The target is a sulfur relay protein of the TusE/DsrC/DsvC family, from Desulfococcus.

Target sequence: MATIEFKGKEFDVDEDGFITDYKQWNQEWVEYVKEQEGIDELTDEHHLVVKVLQEYYEKNGIAPMVRVLSKLTKMKLKHIYELFPSGPGKGACKMAGLPKPTGCV

Starting antibody Fv, numbered sequentially along each chain: VH: QVQLVQSEAEVKKPGSSVKVSCKASGGSFSRGVTSWVRQAPGQGLEWMGGIVVRIDKANYAQKFQGRVTITADKSTSTAYMELSSLRSEDTAVYYCARQSESEDEQQARALEYWGQGTLVTVSS VL: DIQMTQSPSSLSASVGDRVTITCRASQSIDDFLNWYQQKPGKAPKLLIYAADKLASGVPSRFSGSGSGTDFTLTISSLQPEDFATYYCQQSPELPWTFGQGTKVEIK

The two are predicted to dock like this:
């Protein structure tokens, strides 16, 4: 367990850098993960993926499997990797403030 | 192993409120959704709502929106369901239930762990 | 809301019989369909998830099939401990909804 400080905001993270307190999630967290992923600029598609992940998690208490995420965003898995170099789990779920996914995502 | 123990049966008057507790032991209380499902005498199962404990986000069936409040206390590993403005048709057994702790999303969407149920009787 | 309709509402069968219960969703739910067993005075018990996958500890005489809107629970050789009420439940959309139940009685 550690604390990250970025642009005057604090974020509690697990050993893999996933936020542990969802209420800390904000725009600065999104920007922090963008830099960690090496993403040049966040597009509307990045924001859509993050929004879809958050809405799904807030209802179901779990991250969607990849085929569900692809269906909901209308994006192929390859395109999600183009948006998030670390993939839907370690990239997109981290940016969305979801817990570290294991197994299917 | 996950166990859910609910508060005791209650008898309530119409117009009052009831708050049922559900204490969890074993597993991770913060993982997934804790749901509330009721069953009127001789009737089927009805999902009322649930709370994503990690993020303190409750979702409610529209039928109960405005009358039900679902909360969780992480320090005691206890979920609560409060139903207000009780009517005779609210007489039911109220169950808490939790999702499987599987990493498989399909399995994790199933209600694997159930409390023993709490009978709430609403009568004059 | 997705409506779940079970058939039959009740049935009587003998020990050793093959029992089939059906569940129909008002719209496609893919394979996001769970089955529960409930005995009198007890909480429901998960039997099947994802339409056809057995939950931990469930005997292999139970099986599930289907996708989309039509689903079946089968008990291949009914045992005395299997008389109960069985419920299907959809999980892709809130509110999660259950079928009305099927009571299985032993002759």
């Amino acid at each position: 367990m550690a604390t990250i400080e970025f642009k005057g905001k604090e974020f509690d993270v697990d050993e893999d850098g996933f936020i542990t307190d969802y209420k800390q999630w904000n725009q600065e967290w999104v920007e922090y993960v963008k830099e960690q992923e090496g993403i040049d600029e966040l597009t509307d598609e990045h924001h859509l993926v993050v929004k879809v992940l958050q809405e799904y998690y807030e209802k179901n208490g779990i991250a969607p499997m990849v085929r569900v995420l692809s269906k909901l965003t209308k994006m192929k898995l390859k395109h999600i990797y183009e948006l998030f170099p670390s993939g839907p789990g370690k990239g997109a779920c981290k940016m969305a403030g979801l817990p570290k996914p294991t197994g299917c995502v | 192993q996950v166990q859910l123990v609910q508060s005791e049966a209650e008898v309530k008057k119409p117009g009052s409120s009831v708050k049922v507790s559900c204490k969890a032991s074993g597993g991770s209380f913060s993982r997934g959704v804790t749901s509330w499902v009721r069953q009127a005498p001789g009737q089927g199962l009805e999902w009322m709502g649930g709370i994503v404990v990690r993020i303190d986000k409750a979702n409610y069936a529209q039928k109960f929106q405005g009358r039900v409040t679902i909360t969780a206390d992480k320090s005691t590993s206890t979920a609560y369901m409060e139903l207000s403005s009780l009517r005779s048709e609210d007489t039911a057994v109220y169950y808490c239930a939790r999702q499987s702790e599987s990493e498989d999303e399909q399995q994790a969407r199933a209600l694997e762990y159930w409390g023993q149920g709490t009978l709430v009787t609403v009568s004059s | 809301d997705i409506q779940m309709t079970q058939s039959p509402s009740s049935l009587s069968a003998s020990v050793g019989d093959r029992v089939t219960i059906t569940c129909r969703a008002s719209q496609s739910i893919d394979d996001f369909l769970n089955w529960y067993q409930q005995k009198p005075g007890k909480a429901p018990k998960l039997l099947i998830y994802a339409a056809d996958k057995l939950a931990s500890g469930v005997p292999s005489r139970f099986s599930g099939s289907g996708s989309g809107t039509d689903f079946t629970l089968t008990i291949s050789s009914l045992q005395p401990e299997d008389f109960a009420t069985y419920y299907c439940q959809q999980s892709p959309e809130l509110p999660w909804t259950f079928g009305q139940g099927t009571k299985v009685e032993i002759k």

Nothing here is measured: all structures and effects on binding are computed.

## VH V52G/VL F32W

VH V52 in CDR-H2 rests against target Y57, E58 and G61, and VL F32 in CDR-L1 meets target V68. What happens when the valine loses its side chain and the ring grows?

Predicted affinity falls sharply, and the starting design remains the baseline. The candidate cannot be placed reliably on the target. Lost packing, a floppier loop or an oversized tryptophan could each be responsible.

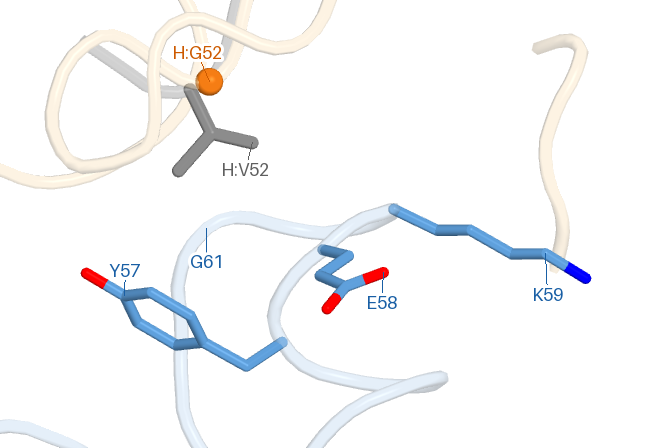
VH V52G, overlaid on the starting pose near target Y57, E58, K59 and G61, with the old side chain gray, the new orange and the target blue. Here and below, any dashes link polar atoms that lie close in one sampled model; the discussion ignores those that don't recur across predictions.

## VH R54F

In CDR-H2, R54 hydrogen-bonds to the backbone of target I19 and G97 and leans on P99. Can a nonpolar ring replace it?

The change is computed to be favorable and enters the baseline. VH F54 nestles among target T20, Y22, Y57, L98 and P99, while VH R31 also reaches that proline. Covering this largely hydrophobic patch probably outweighs the lost hydrogen bonds.

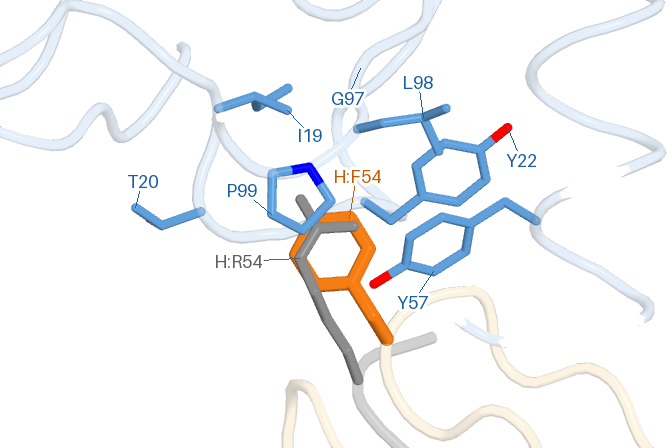
VH R54F among target T20, Y22, Y57, L98 and P99.

## VH V52K/N59L

VH V52 now touches target Y57 and G61, while VH N59, also in CDR-H2, hydrogen-bonds to the backbone of target E58. How do lysine and leucine fare here?

The pair is computed to be strongly unfavorable and is dropped. No dependable binding pose emerges. Lysine may crowd a snug site, and leucine cannot make the side-chain hydrogen bond, but their effects cannot be separated.

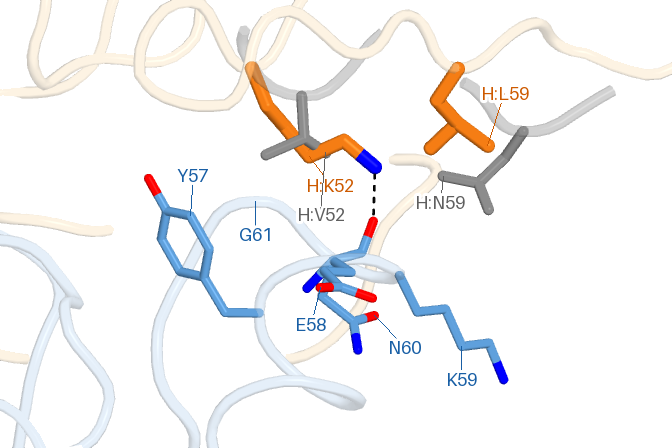
VH V52K/N59L beside target Y57, E58, N60 and G61.

## VH I55V/E105Y

VH I55 in CDR-H2 contacts target Y22, Y57 and E58. VH E105 in CDR-H3 hydrogen-bonds to target Y56 and lies against I62 and M65. What comes of shortening one and making the other aromatic?

Predicted affinity rises, and both changes are carried forward. Each new residue keeps its predecessor's partners, so the contacts do not explain the gain. Tyrosine may suit the nonpolar surroundings better than glutamate, though valine could equally contribute.

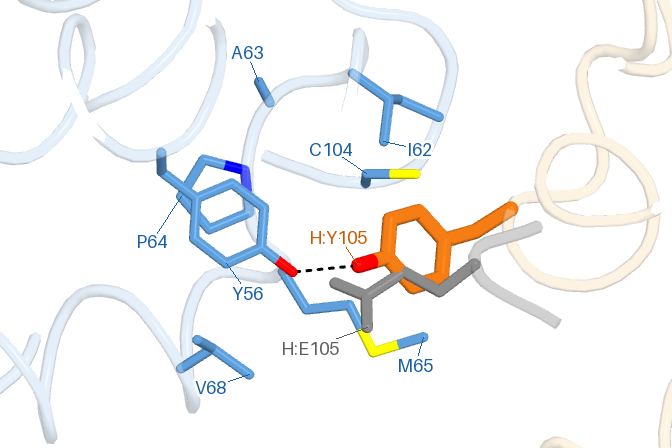
VH E105Y near target Y56, I62 and M65.

## VH F54M/S102Y

VH F54 covers target T20, Y22, Y57 and P99, whereas VH S102 in CDR-H3 has no lasting target contact. How do a flexible chain at 54 and a ring at 102 compare?

There is a large fall in predicted affinity, so the baseline stands. VH M54 retains only target Y57 and P99, VH Y102 finds no partner, and VH Y105 loses target I62. Thinner coverage without the ring at 54 is a plausible cause, although the new tyrosine may also disturb CDR-H3.

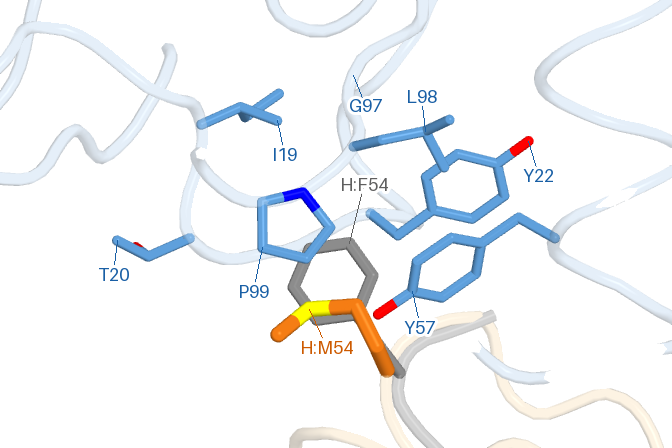
VH F54M near target T20, Y22, Y57 and P99.

## VL A55Q

A55 in CDR-L2 makes no persistent contact with the target. Does a longer, polar side chain matter?

Predicted affinity holds steady, and alanine stays. Glutamine makes no lasting contact either, presumably because the target is out of reach.

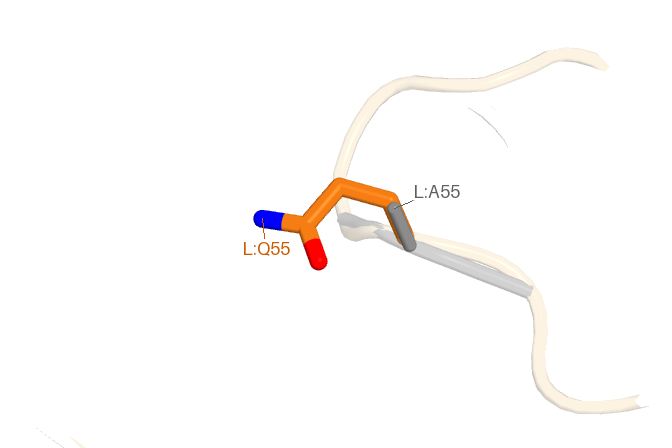
VL A55Q, with no target residue close enough to draw.

## VL D52S

D52, in the same loop, also lies clear of the target. What does removing its negative charge do?

The change is computed to be neutral and is not kept. Serine likewise has no partner, suggesting that this charge matters little to recognition.

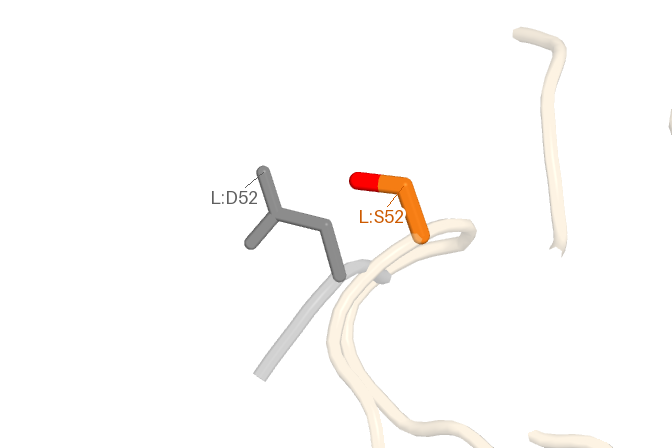
VL D52S, with no target residue in the vicinity.

## VH Y105N/VL L94T

VH Y105 hydrogen-bonds to target Y56 and touches I62 and M65, while VL L94 in CDR-L3 leans on target K59. How do smaller, polar residues compare?

Predicted affinity barely moves, leaving the baseline in place. VH N105 bonds to the backbone of target A63 and contacts M65 and G103, while VL T94 only grazes target K59 and N60. New contacts may offset lost ones, and a ring at 105 appears dispensable.

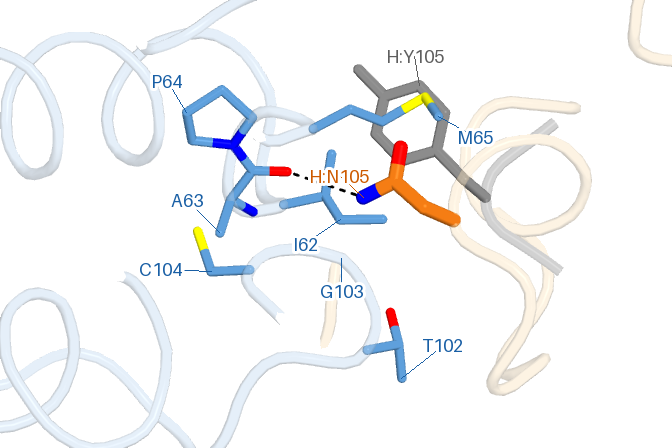
VH Y105N near target A63, M65 and G103.

## VH R109L

R109 in CDR-H3 hydrogen-bonds to target N60. Can leucine, whose side chain has no donor, stand in?

The candidate is computed to bind about as well, and arginine is retained. VH L109 rests on target N60 and I62, VH Q99 bonds to that asparagine's backbone, and VH Y105 loses its bond to target Y56. The loop seems able to trade one interaction for another.

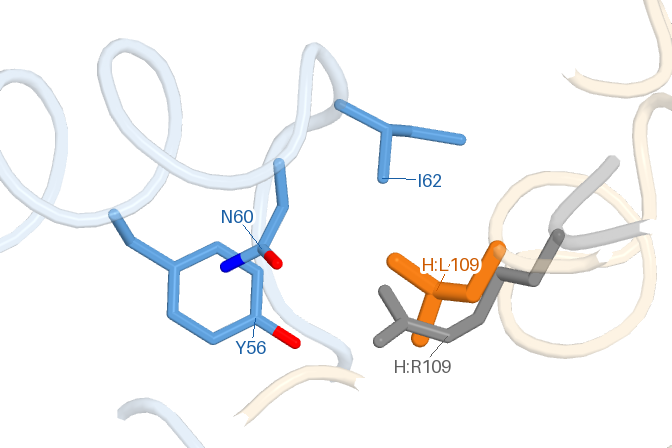
VH R109L beside target Y56, N60 and I62.

## VH R31V/R109Y

VH R31 in CDR-H1 touches target P99, and VH R109 has its bond to target N60. What follows from removing both positive charges?

Predicted affinity stays level, and neither change is adopted. VH V31 merely brushes target Y57. VH Y109 contacts target Y56, I62 and M65, hydrogen-bonding to Y56 and the M65 backbone, while VH Y105 gives up target Y56 and I62. The tyrosines may be competing for one surface.

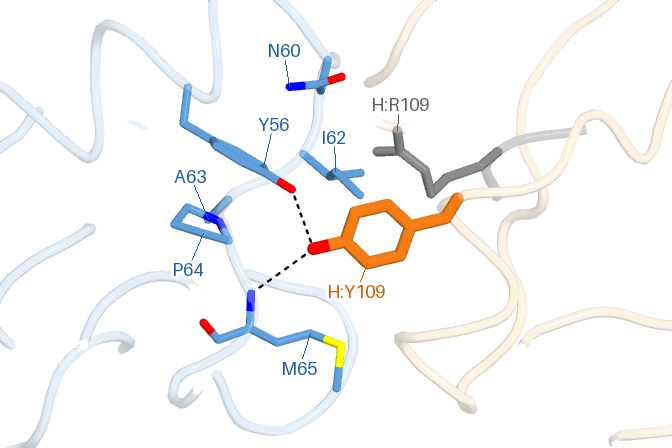
VH R109Y near target Y56, I62 and M65.

## VH V55H

V55 sits against target Y22, Y57 and E58. Does histidine suit these aromatic and acidic neighbors?

The change is computed to be highly unfavorable, so valine remains. Histidine touches the same residues, so contacts alone do not explain the loss. Since isoleucine and valine both fit, the site may prefer a branched, nonpolar side chain to a polar ring.

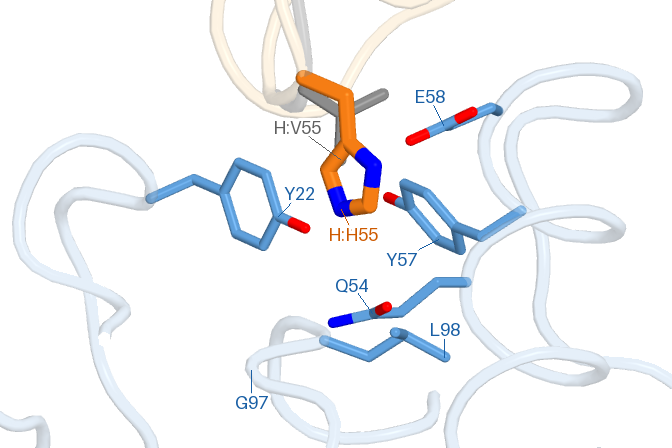
VH V55H against target Y22, Y57 and E58.

## VH E103N

E103 in CDR-H3 rests on target T102. What does a shorter, uncharged amide offer?

Predicted affinity is essentially unchanged, and so is the baseline. Asparagine keeps the contact and hydrogen-bonds to both the side chain and backbone of target T102. These bonds may do little more than replace bonds to water.

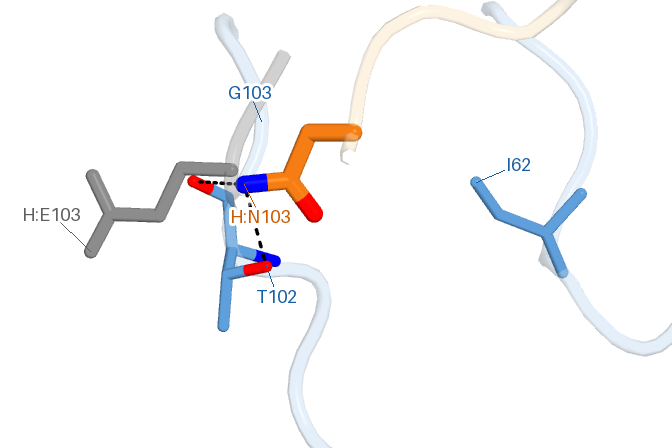
VH E103N beside target T102 and G103.

## VH V33Q/E103L

VH V33 in CDR-H1 touches target G61, and VH E103 still meets target T102. What if the first turns polar and the second hydrophobic?

The pair is computed to make little difference and is set aside. VH Q33 bonds to the backbone of target K59. VH L103 stays on target T102 and forms a backbone-to-backbone bond with G103. Such a bond needs no particular side chain, consistent with the tolerance at 103.

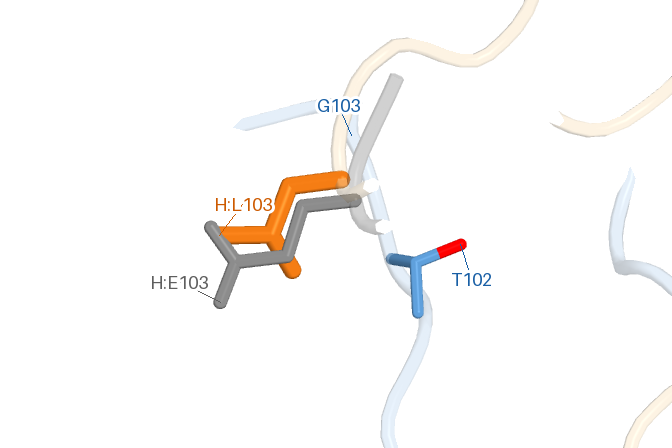
VH E103L next to target T102 and G103.

## VH V53I/S102D

Neither VH V53 in CDR-H2 nor VH S102 in CDR-H3 contacts the target consistently. Do an extra methyl group and a negative charge have any effect?

Predicted affinity rises, and this candidate becomes the baseline. Both new residues remain off the target, but VH R31 gains a salt bridge with target D14, VH F54 reaches target I19, and VH Q99 bonds to the target N60 backbone. Meanwhile, VH Y105 loses target Y56 and I62. Either change may act indirectly by reshaping its loop.

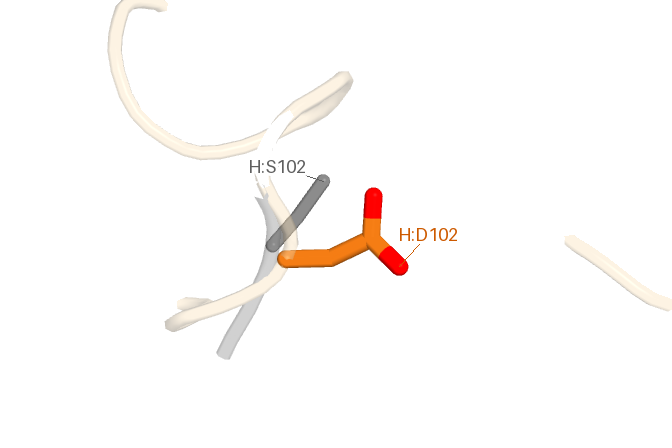
VH S102D, with no target residue near enough to show.

## VH R31K/R109K

VH R31 pairs with target D14 and touches P99, while VH R109 bonds to target N60 and contacts I62. Are lysines equivalent?

Predicted affinity is about the same, and the arginines stay. VH K31 keeps target P99 but loses the salt bridge, and VH K109 keeps target N60 but loses I62. Neither lost interaction appears essential.

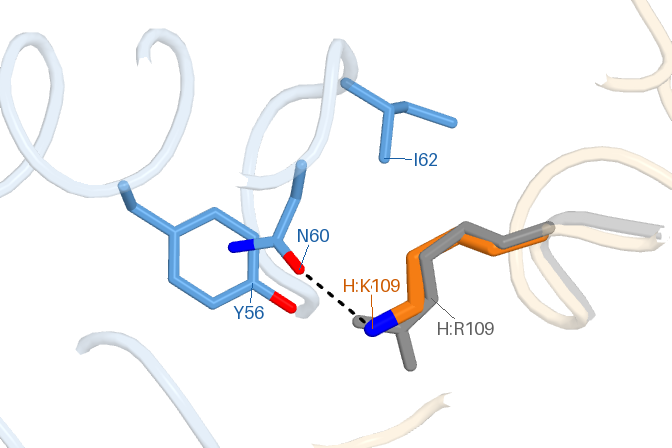
VH R109K near target Y56, N60 and I62.

## What the predictions favor

The best design carries VH V53I/R54F/I55V/S102D/E105Y. It has a confidently modelled interface and far higher predicted affinity than the start.

Its sequence: VH: QVQLVQSEAEVKKPGSSVKVSCKASGGSFSRGVTSWVRQAPGQGLEWMGGIVIFVDKANYAQKFQGRVTITADKSTSTAYMELSSLRSEDTAVYYCARQSEDEDYQQARALEYWGQGTLVTVSS VL: DIQMTQSPSSLSASVGDRVTITCRASQSIDDFLNWYQQKPGKAPKLLIYAADKLASGVPSRFSGSGSGTDFTLTISSLQPEDFATYYCQQSPELPWTFGQGTKVEIK

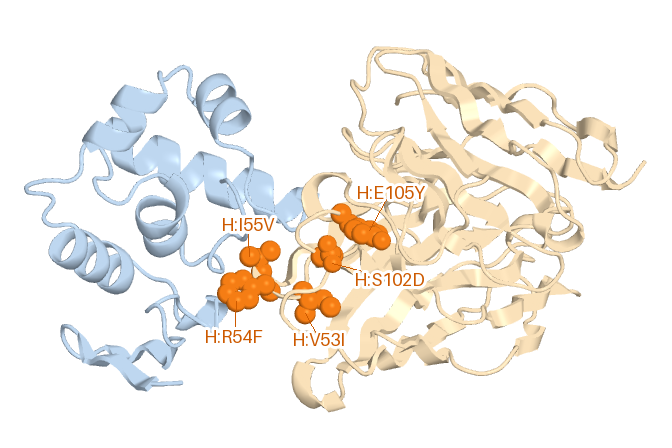
The whole final complex, with the target pale blue, the binder pale orange and the changed side chains as orange spheres.

The predictions favor a binder anchored by CDR-H2. That means phenylalanine at VH 54 covering target I19, T20, Y22, Y57, L98 and P99, and a branched, nonpolar residue at VH 55 against target Y22, Y57 and E58. Valine at VH 52 and asparagine at VH 59 are worth preserving, though they were only changed in pairs.

CDR-H3 engages target N60, I62, A63, M65, T102 and G103, finally through VH Q99, E103, Q106, Q107 and R109. It accepts varied chemistry at VH 103, 105 and 109, where extra hydrogen bonds alone bring no predicted gain. Outside the contact surface, VH I53 with D102 is favored, while the CDR-L2 changes are neutral.

The predictions argue against histidine at VH 55, the pair VH F54M/S102Y, and the combinations that put glycine or lysine at VH 52.